# Design review: a nanobody against a Streptomyces helicase-associated domain

The target is a helicase-associated domain protein from Streptomyces, and the sequence here may be one domain of it. The site is a largely helical surface, rich in alanine and flanked by a proline-containing loop.

Target sequence: MSLTHCPKTEKSHAEARKGGSPAFERGLAALAQYKARTGSVGPVSRSHIEVLPDGTQVRLGVFLSNSKSRRAKLSTDKLQQLAAVGLDWAS

Starting nanobody (VHH): QVQLQESGGGLVQPGGSLRLSCAASGSIAGMEFSGWYRQPPGKQREWVATIDRKSNTLYADSVKGRFAISRDNAKNTVYLQMNDLKPEDTAVYYCNAFRRGRFSWGQGTQVTVSS

Predicted complex (target, then binder):
Amino acid sequence: MSLTHCPKTEKSHAEARKGGSPAFERGLAALAQYKARTGSVGPVSRSHIEVLPDGTQVRLGVFLSNSKSRRAKLSTDKLQQLAAVGLDWAS
Amino acid sequence: QVQLQESGGGLVQPGGSLRLSCAASGSIAGMEFSGWYRQPPGKQREWVATIDRKSNTLYADSVKGRFAISRDNAKNTVYLQMNDLKPEDTAVYYCNAFRRGRFSWGQGTQVTVSS
């Protein structure tokens, strides 16, 4: 997105979607939903897509692979959240 | 950690309705999502429905159009309205909630659909 900053009052939906680090939040939610549905955090196919209630399609297999390979760059808080869902490599 | 308690289960005839409640001991406003699951006799637990913090919903195909999940933050309660009940809906129903990487689960409520 080439647009910089949208100063405004009328775009509350757009502001909500621009907040924080939404990719990790979507990945964590998808992992948690997967565990709740299946009873396990793995194995998850690399091609698996988990659909969240708002319709967002999350590439959960990719999220898990990337998070594991890049775990040294994850904050302690993010690692703790992943470990709490059940990922053994995050502890 | 929030404690969850299901209620509203019971015996109902096919075609009937039940409303399940999942009361939380603390605020549900900060929960990222909550859901209903069921364990039919002799089978593994299966997902039924999910509701997120913005009240978006997702349903298993087997219950779409018959079940509706909702939430009431003021009462700290999540609901499952079950209509047009069928014998295959017989199960122990569990609710859960997810916040900051952690699940809380209820103890379950029995739903039996029998003529």

Numbering is sequential along each chain and follows no antibody scheme. At the start, binder F33, Y37, W47, F98 and F103 cover the target's helical stretch from L28 to R37, with F98 also reaching target V85. Binder T50, D52, N56 and L58, all in CDR2, gather around target P53.

All structures and binding effects here are computed, and none has been tested experimentally. Each step applies one or more swaps to the template, the best binder so far.

## 1. L58W+N96G

This pair is predicted to destabilize the complex severely. In the template, binder L58 rests against target P53, and binder N96 grazes target A36. The variant cannot be placed reliably. Tryptophan may be too bulky beside the proline, or glycine may loosen the base of CDR3.

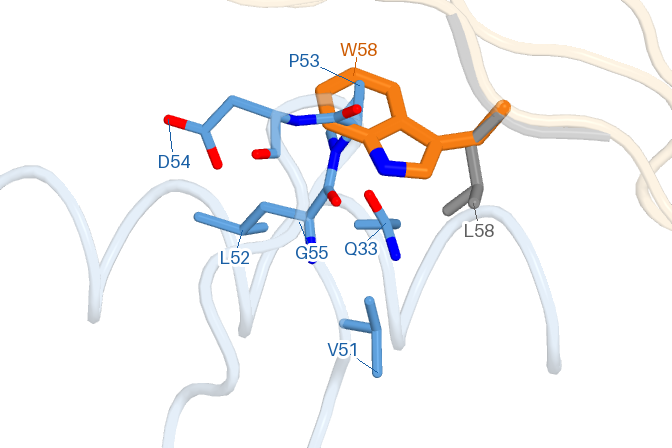
L58W laid onto the earlier pose near target V51, L52 and P53, with the old side chain gray, the new one orange and target residues blue. Only one of the repeated predictions is pictured each time, with dashes for its possible hydrogen bonds; some don't hold up in repeat predictions, and the text doesn't count them.

## 2. L58T+G101Y

The calculation strongly disfavors L58T+G101Y. Binder G101 lies at the edge of contact with target L28, Q81, A84 and V85, where a tyrosine ring may not fit. Threonine at binder 58 would also offer target P53 less nonpolar surface. No dependable pose emerges, and either swap could be responsible.

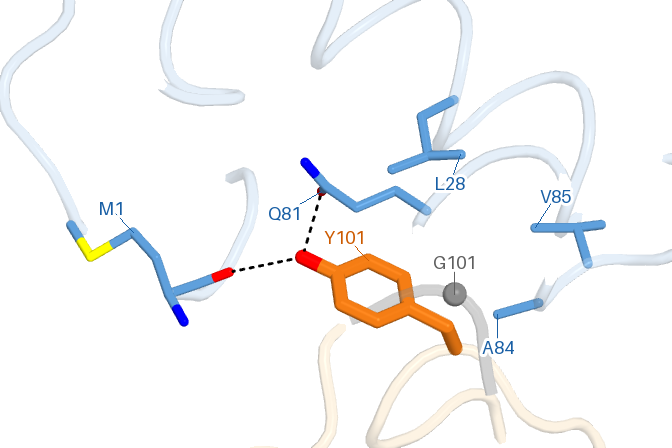
G101Y beside target L28, Q81, A84 and V85.

## 3. N96S+F103Y

N96S+F103Y comes out behind in the prediction. Binder F103 lies over target A32 and A36, with binder N96 just brushing the latter. Alanine side chains offer no hydrogen-bond partner for an added hydroxyl, which may be the cost, but the variant's placement is uncertain.

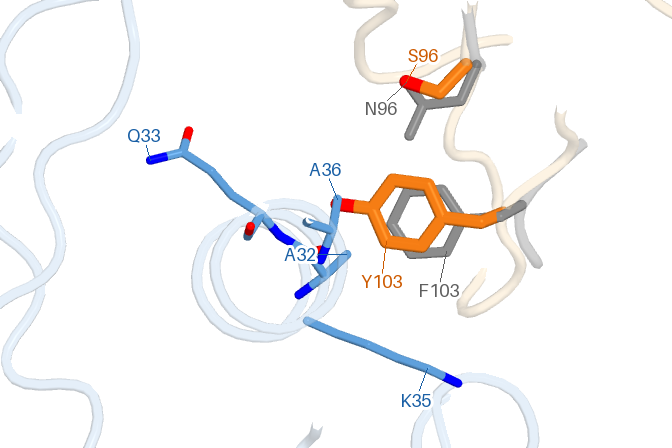
F103Y and N96S laid onto the earlier pose near target A32, K35 and A36.

## 4. G30S+L58M

G30S+L58M is predicted to stabilize the complex, and both swaps enter the template. Where binder L58 meets only target P53, M58 extends to the strand residues V51 and L52, plausibly because its flexible, unbranched chain can follow that surface. Binder position 30 has no steady contact before or after. Elsewhere, binder R100 gains a salt bridge to target D77, so the credit cannot go to methionine alone.

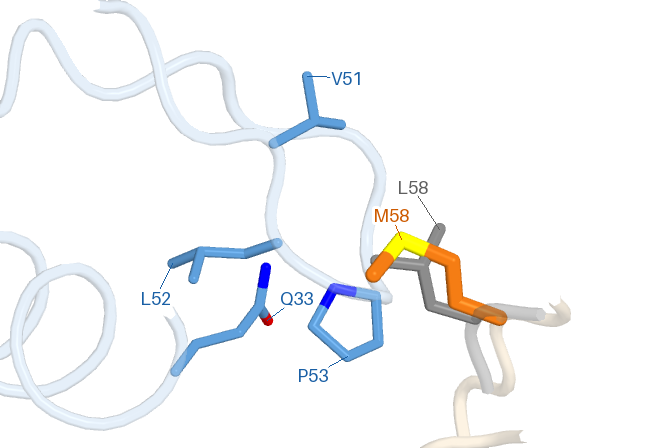
L58M with target V51, L52 and P53.

## 5. F33L

F33L is favored by the calculation and is carried forward. In binder CDR1, F33 contacts target A29, A32 and Q33. Leucine keeps A29 and Q33 but trades A32 for P53. The smaller, branched side chain appears to fit better between the target's helix and loop.

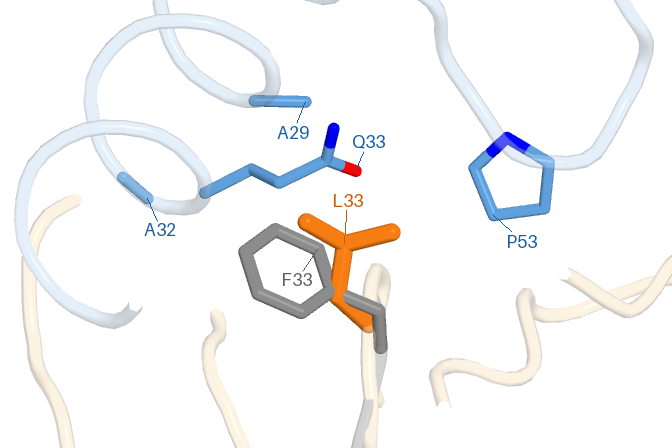
F33L among target A29, A32, Q33 and P53.

## 6. F98I+R100T

These CDR3 swaps are expected to hurt badly. Binder F98 covers a nonpolar patch of target L28, A32 and V85, while binder R100 pairs with target D77 and leans on Q81. The variant has no trustworthy pose. Isoleucine probably spans less of the patch, and threonine cannot form the salt bridge.

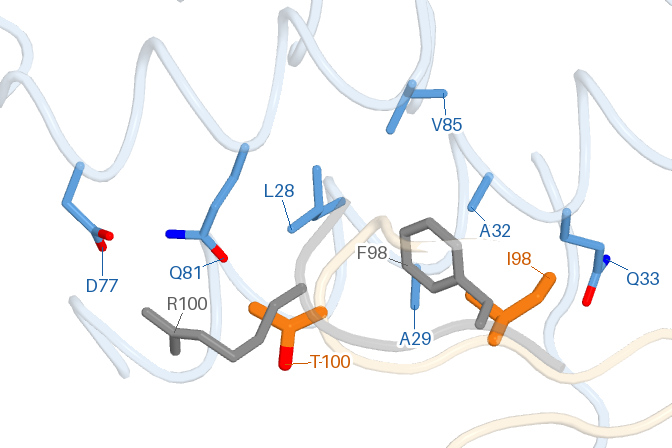
F98I and R100T with target L28, A32, D77, Q81 and V85.

## 7. R100Y

R100Y alone is predicted to be highly damaging. The salt bridge to target D77 disappears, and tyrosine only skims target Q81. The backbone hydrogen bond that the template makes between binder G101 and target V85 is lost too. Arginine's charge and reach therefore seem to help hold this part of CDR3 in place.

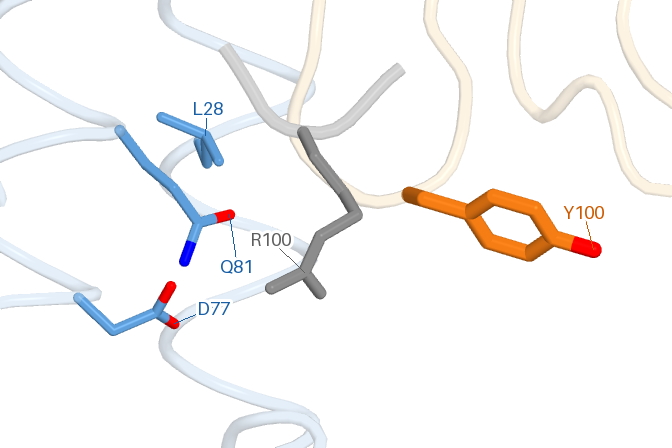
R100Y near target L28, D77 and Q81.

## 8. D52L+G101K

The calculation disfavors D52L+G101K. Binder D52 touches target P53 but sits near the like-charged D54, so a neutral replacement might seem attractive. However, the binder adopts a different pose, with its L52 against target A32. Binder K101 makes no steady contact, giving up glycine's backbone bond to target V85, which may outweigh any relief of repulsion.

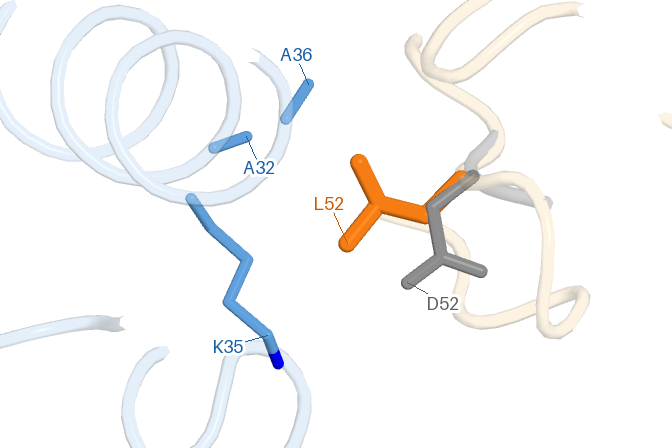
D52L near target A32, K35 and A36, with the old binder laid onto the new pose.

## 9. T50R+R102K

This pair falls far behind in the prediction. Binder T50 sits against target P53, and binder R102 against target A84. No reliable arrangement is found for the variant. A long, charged arginine may crowd the proline, although the milder change to lysine could also contribute.

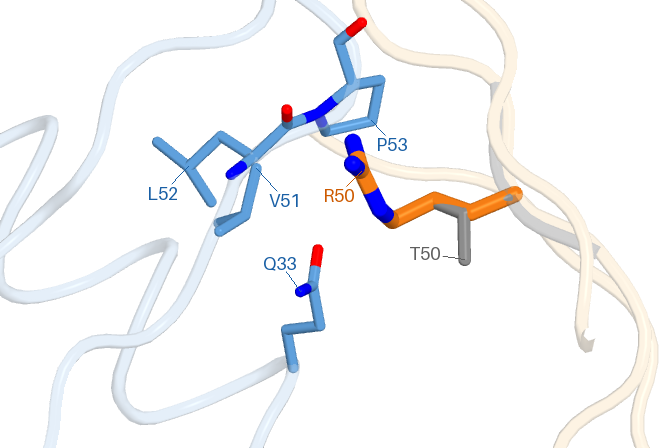
T50R laid onto the earlier pose near target Q33, V51, L52 and P53.

## 10. D52M+G101L

D52M+G101L is predicted to destabilize the complex greatly. As in step 8, the pose changes and binder residue 52 moves from target P53 to A32. Binder L101 loses the backbone bond to target V85 and only grazes R37. Position 101 may need glycine's small size or backbone freedom, though this step does not isolate it.

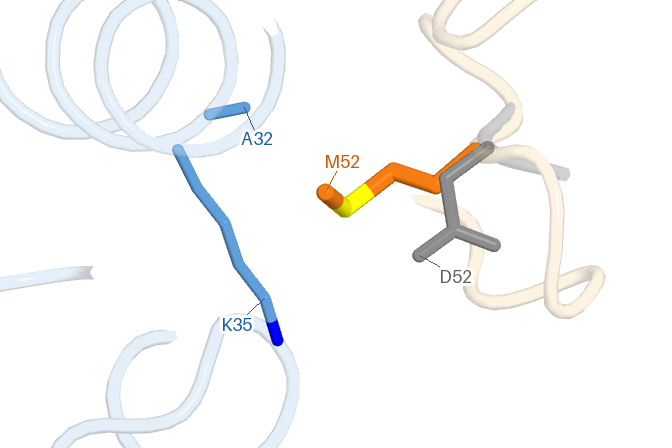
D52M near target A32 and K35, with the old binder laid onto the new pose.

## 11. T50L+R100E

The calculation heavily disfavors T50L+R100E. Glutamate at binder 100 would face target D77 with a like charge, replacing attraction with repulsion. Leucine adds bulk where binder T50 meets target P53. The new contacts cannot be established, but step 7 suggests that losing arginine could be enough.

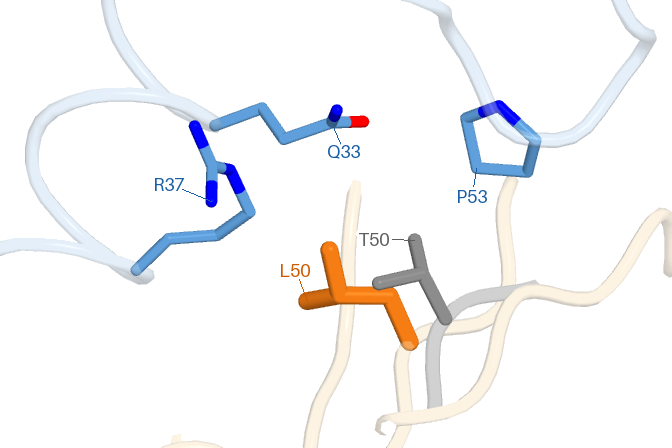
T50L with target Q33, R37 and P53.

## 12. D52Y

D52Y is expected to hurt a great deal. It removes the binder's negative charge near target D54, yet leaves no convincing pose. A large aromatic ring may be unable to reproduce aspartate's fit against target P53.

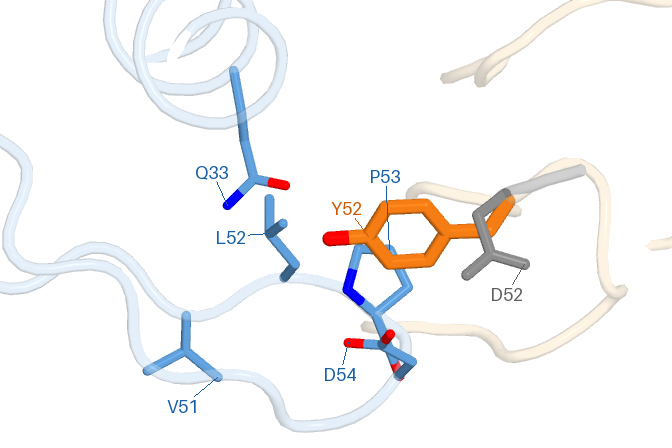
D52Y laid onto the earlier pose near target L52, P53 and D54.

## 13. L33R+T50V

L33R+T50V is predicted to be very damaging. Binder L33 and T50 both touch target P53, and L33 also meets target A29 and Q33. Arginine would bring charge into this mostly nonpolar junction, while valine keeps threonine's shape but lacks its hydroxyl. Either could matter, and the variant's position is unresolved.

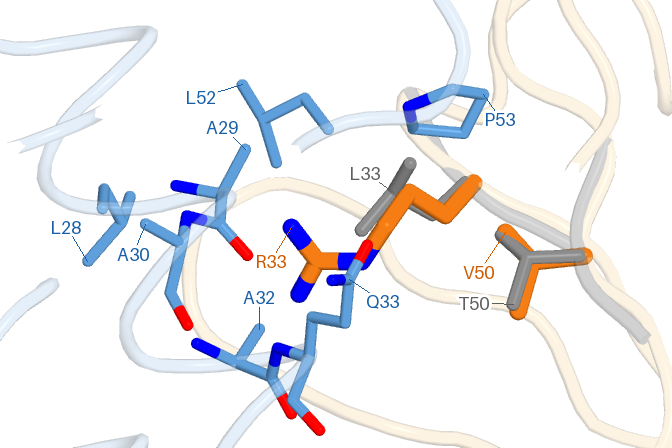
L33R and T50V laid onto the earlier pose near target A29, Q33 and P53.

## 14. L33M

L33M comes out behind in the prediction. Methionine contacts target A29, A32 and Q33, as the original phenylalanine does, and loses leucine's contact with target P53. This supports the inference from step 5 that linking helix to loop matters more here than nonpolar character alone.

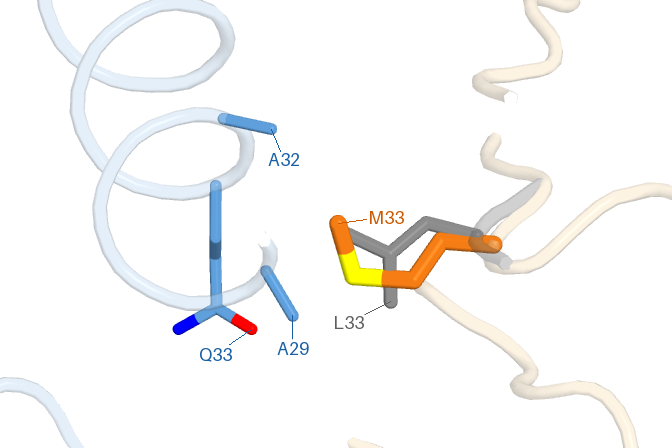
L33M near target A29, A32 and Q33, with the old binder laid onto the new pose.

## 15. N56Y+R100Q

These swaps are strongly disfavored by the calculation. Binder N56 lies against target P53 and D54. At binder 100, glutamine stays polar but lacks the charge to form a salt bridge with target D77. That loss is a likely cause, and without a credible pose the tyrosine's part is unknown.

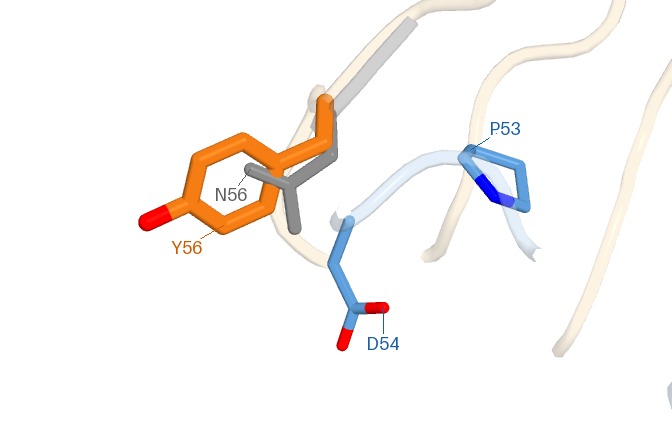
N56Y beside target P53 and D54.

## 16. D52T

D52T is predicted to destabilize the complex sharply. Threonine is close to aspartate in size, yet the variant has no secure placement, so bulk beside target P53 cannot be the whole problem at binder 52. Aspartate may support the shape of CDR2, but its target contacts do not explain the preference.

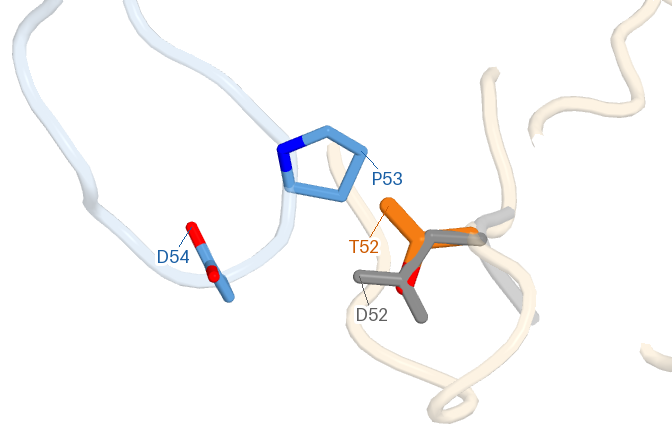
D52T laid onto the earlier pose beside target P53 and D54.

## 17. E32L+S34M

E32L+S34M is predicted to be highly advantageous, and both swaps join the template. Binder E32 has no steady target contact, whereas L32 settles against target L28 and A29, extending the nonpolar interface along the helix. Binder position 34 makes no lasting contact as serine or methionine. Leucine offers the more visible explanation, but methionine could help from within the nanobody.

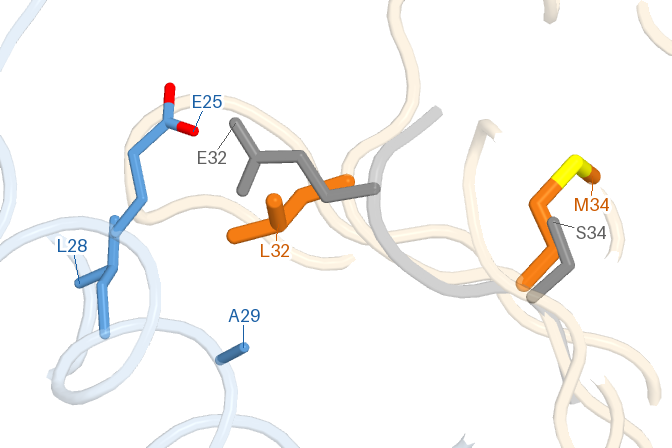
E32L and S34M with target E25, L28 and A29.

## 18. L32F+L33T

L32F+L33T lands far behind in the prediction. The adjacent binder leucines together cover target L28, A29, Q33 and P53, and replacing them leaves no well-defined pose. Phenylalanine may be too large against the helix, or threonine too short and polar to link it to the loop.

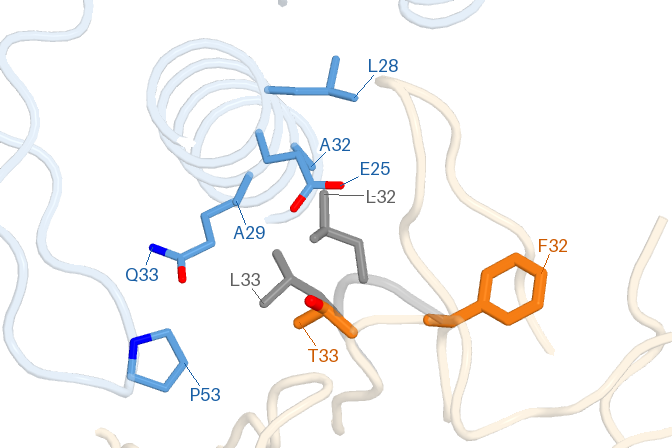
L33T and L32F laid onto the earlier pose near target L28, A29, Q33 and P53.

## 19. N56H

N56H is predicted to be tolerated, with essentially no change, so the template keeps N56. Histidine touches target P53 and D54 just as asparagine does, suggesting that this position has room for a somewhat larger polar group.

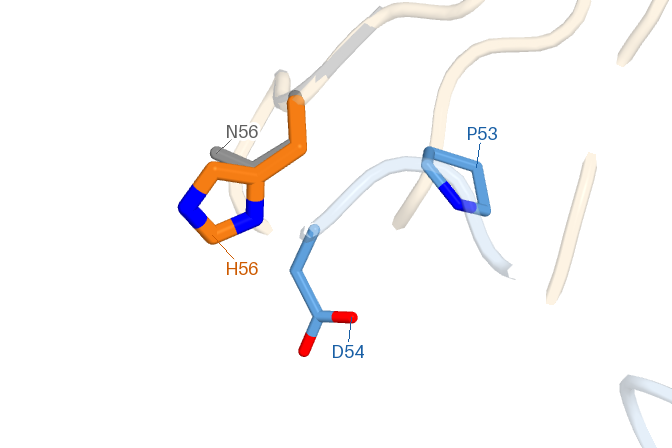
N56H beside target P53 and D54.

## The resulting design

The best design is the template from step 17, which carries G30S+E32L+F33L+S34M+L58M. It comes out far ahead of the start in the prediction, with a confidently modelled interface.

Final sequence: QVQLQESGGGLVQPGGSLRLSCAASGSIASMLLMGWYRQPPGKQREWVATIDRKSNTMYADSVKGRFAISRDNAKNTVYLQMNDLKPEDTAVYYCNAFRRGRFSWGQGTQVTVSS

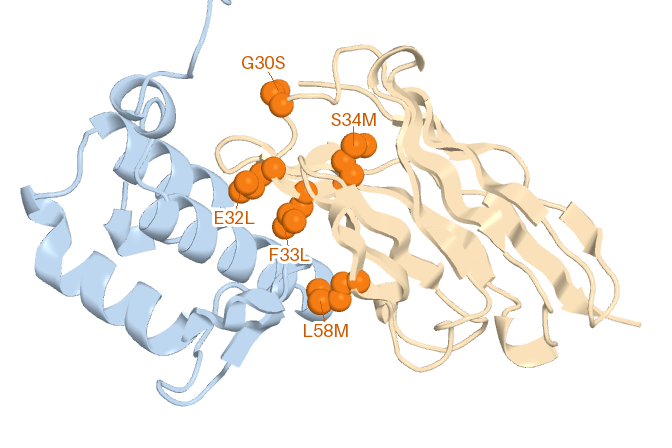
The whole final complex, with the target pale blue, the binder pale orange and side chains that differ from the start as orange spheres.

## What this target wants from a binder

The predictions favor nonpolar coverage of the target helix from L28 to A36. Binder L32 and L33 supply aliphatic contacts, while binder Y37, F98, F103 and W105 supply aromatic ones. At position 33, leucine reaches target P53 and is preferred to phenylalanine or methionine.

Around that proline, the favored binder has compact T50 and D52, asparagine or histidine at 56, and a flexible M58 reaching the target's strand. Aspartate at 52 is preferred to every replacement tried, despite the neighboring acid on the target.

Polar contacts complete the modelled interface: binder R100 pairs with target D77, binder R53 pairs with target E25, and the backbone of binder G101 bonds to target V85. No step varies R53.

The calculations argue most directly against replacing binder D52 or R100. They also disfavor added bulk at binder 50 or 101, a charged or polar residue at 33, and a smaller one at 98, although those warnings rest on paired swaps.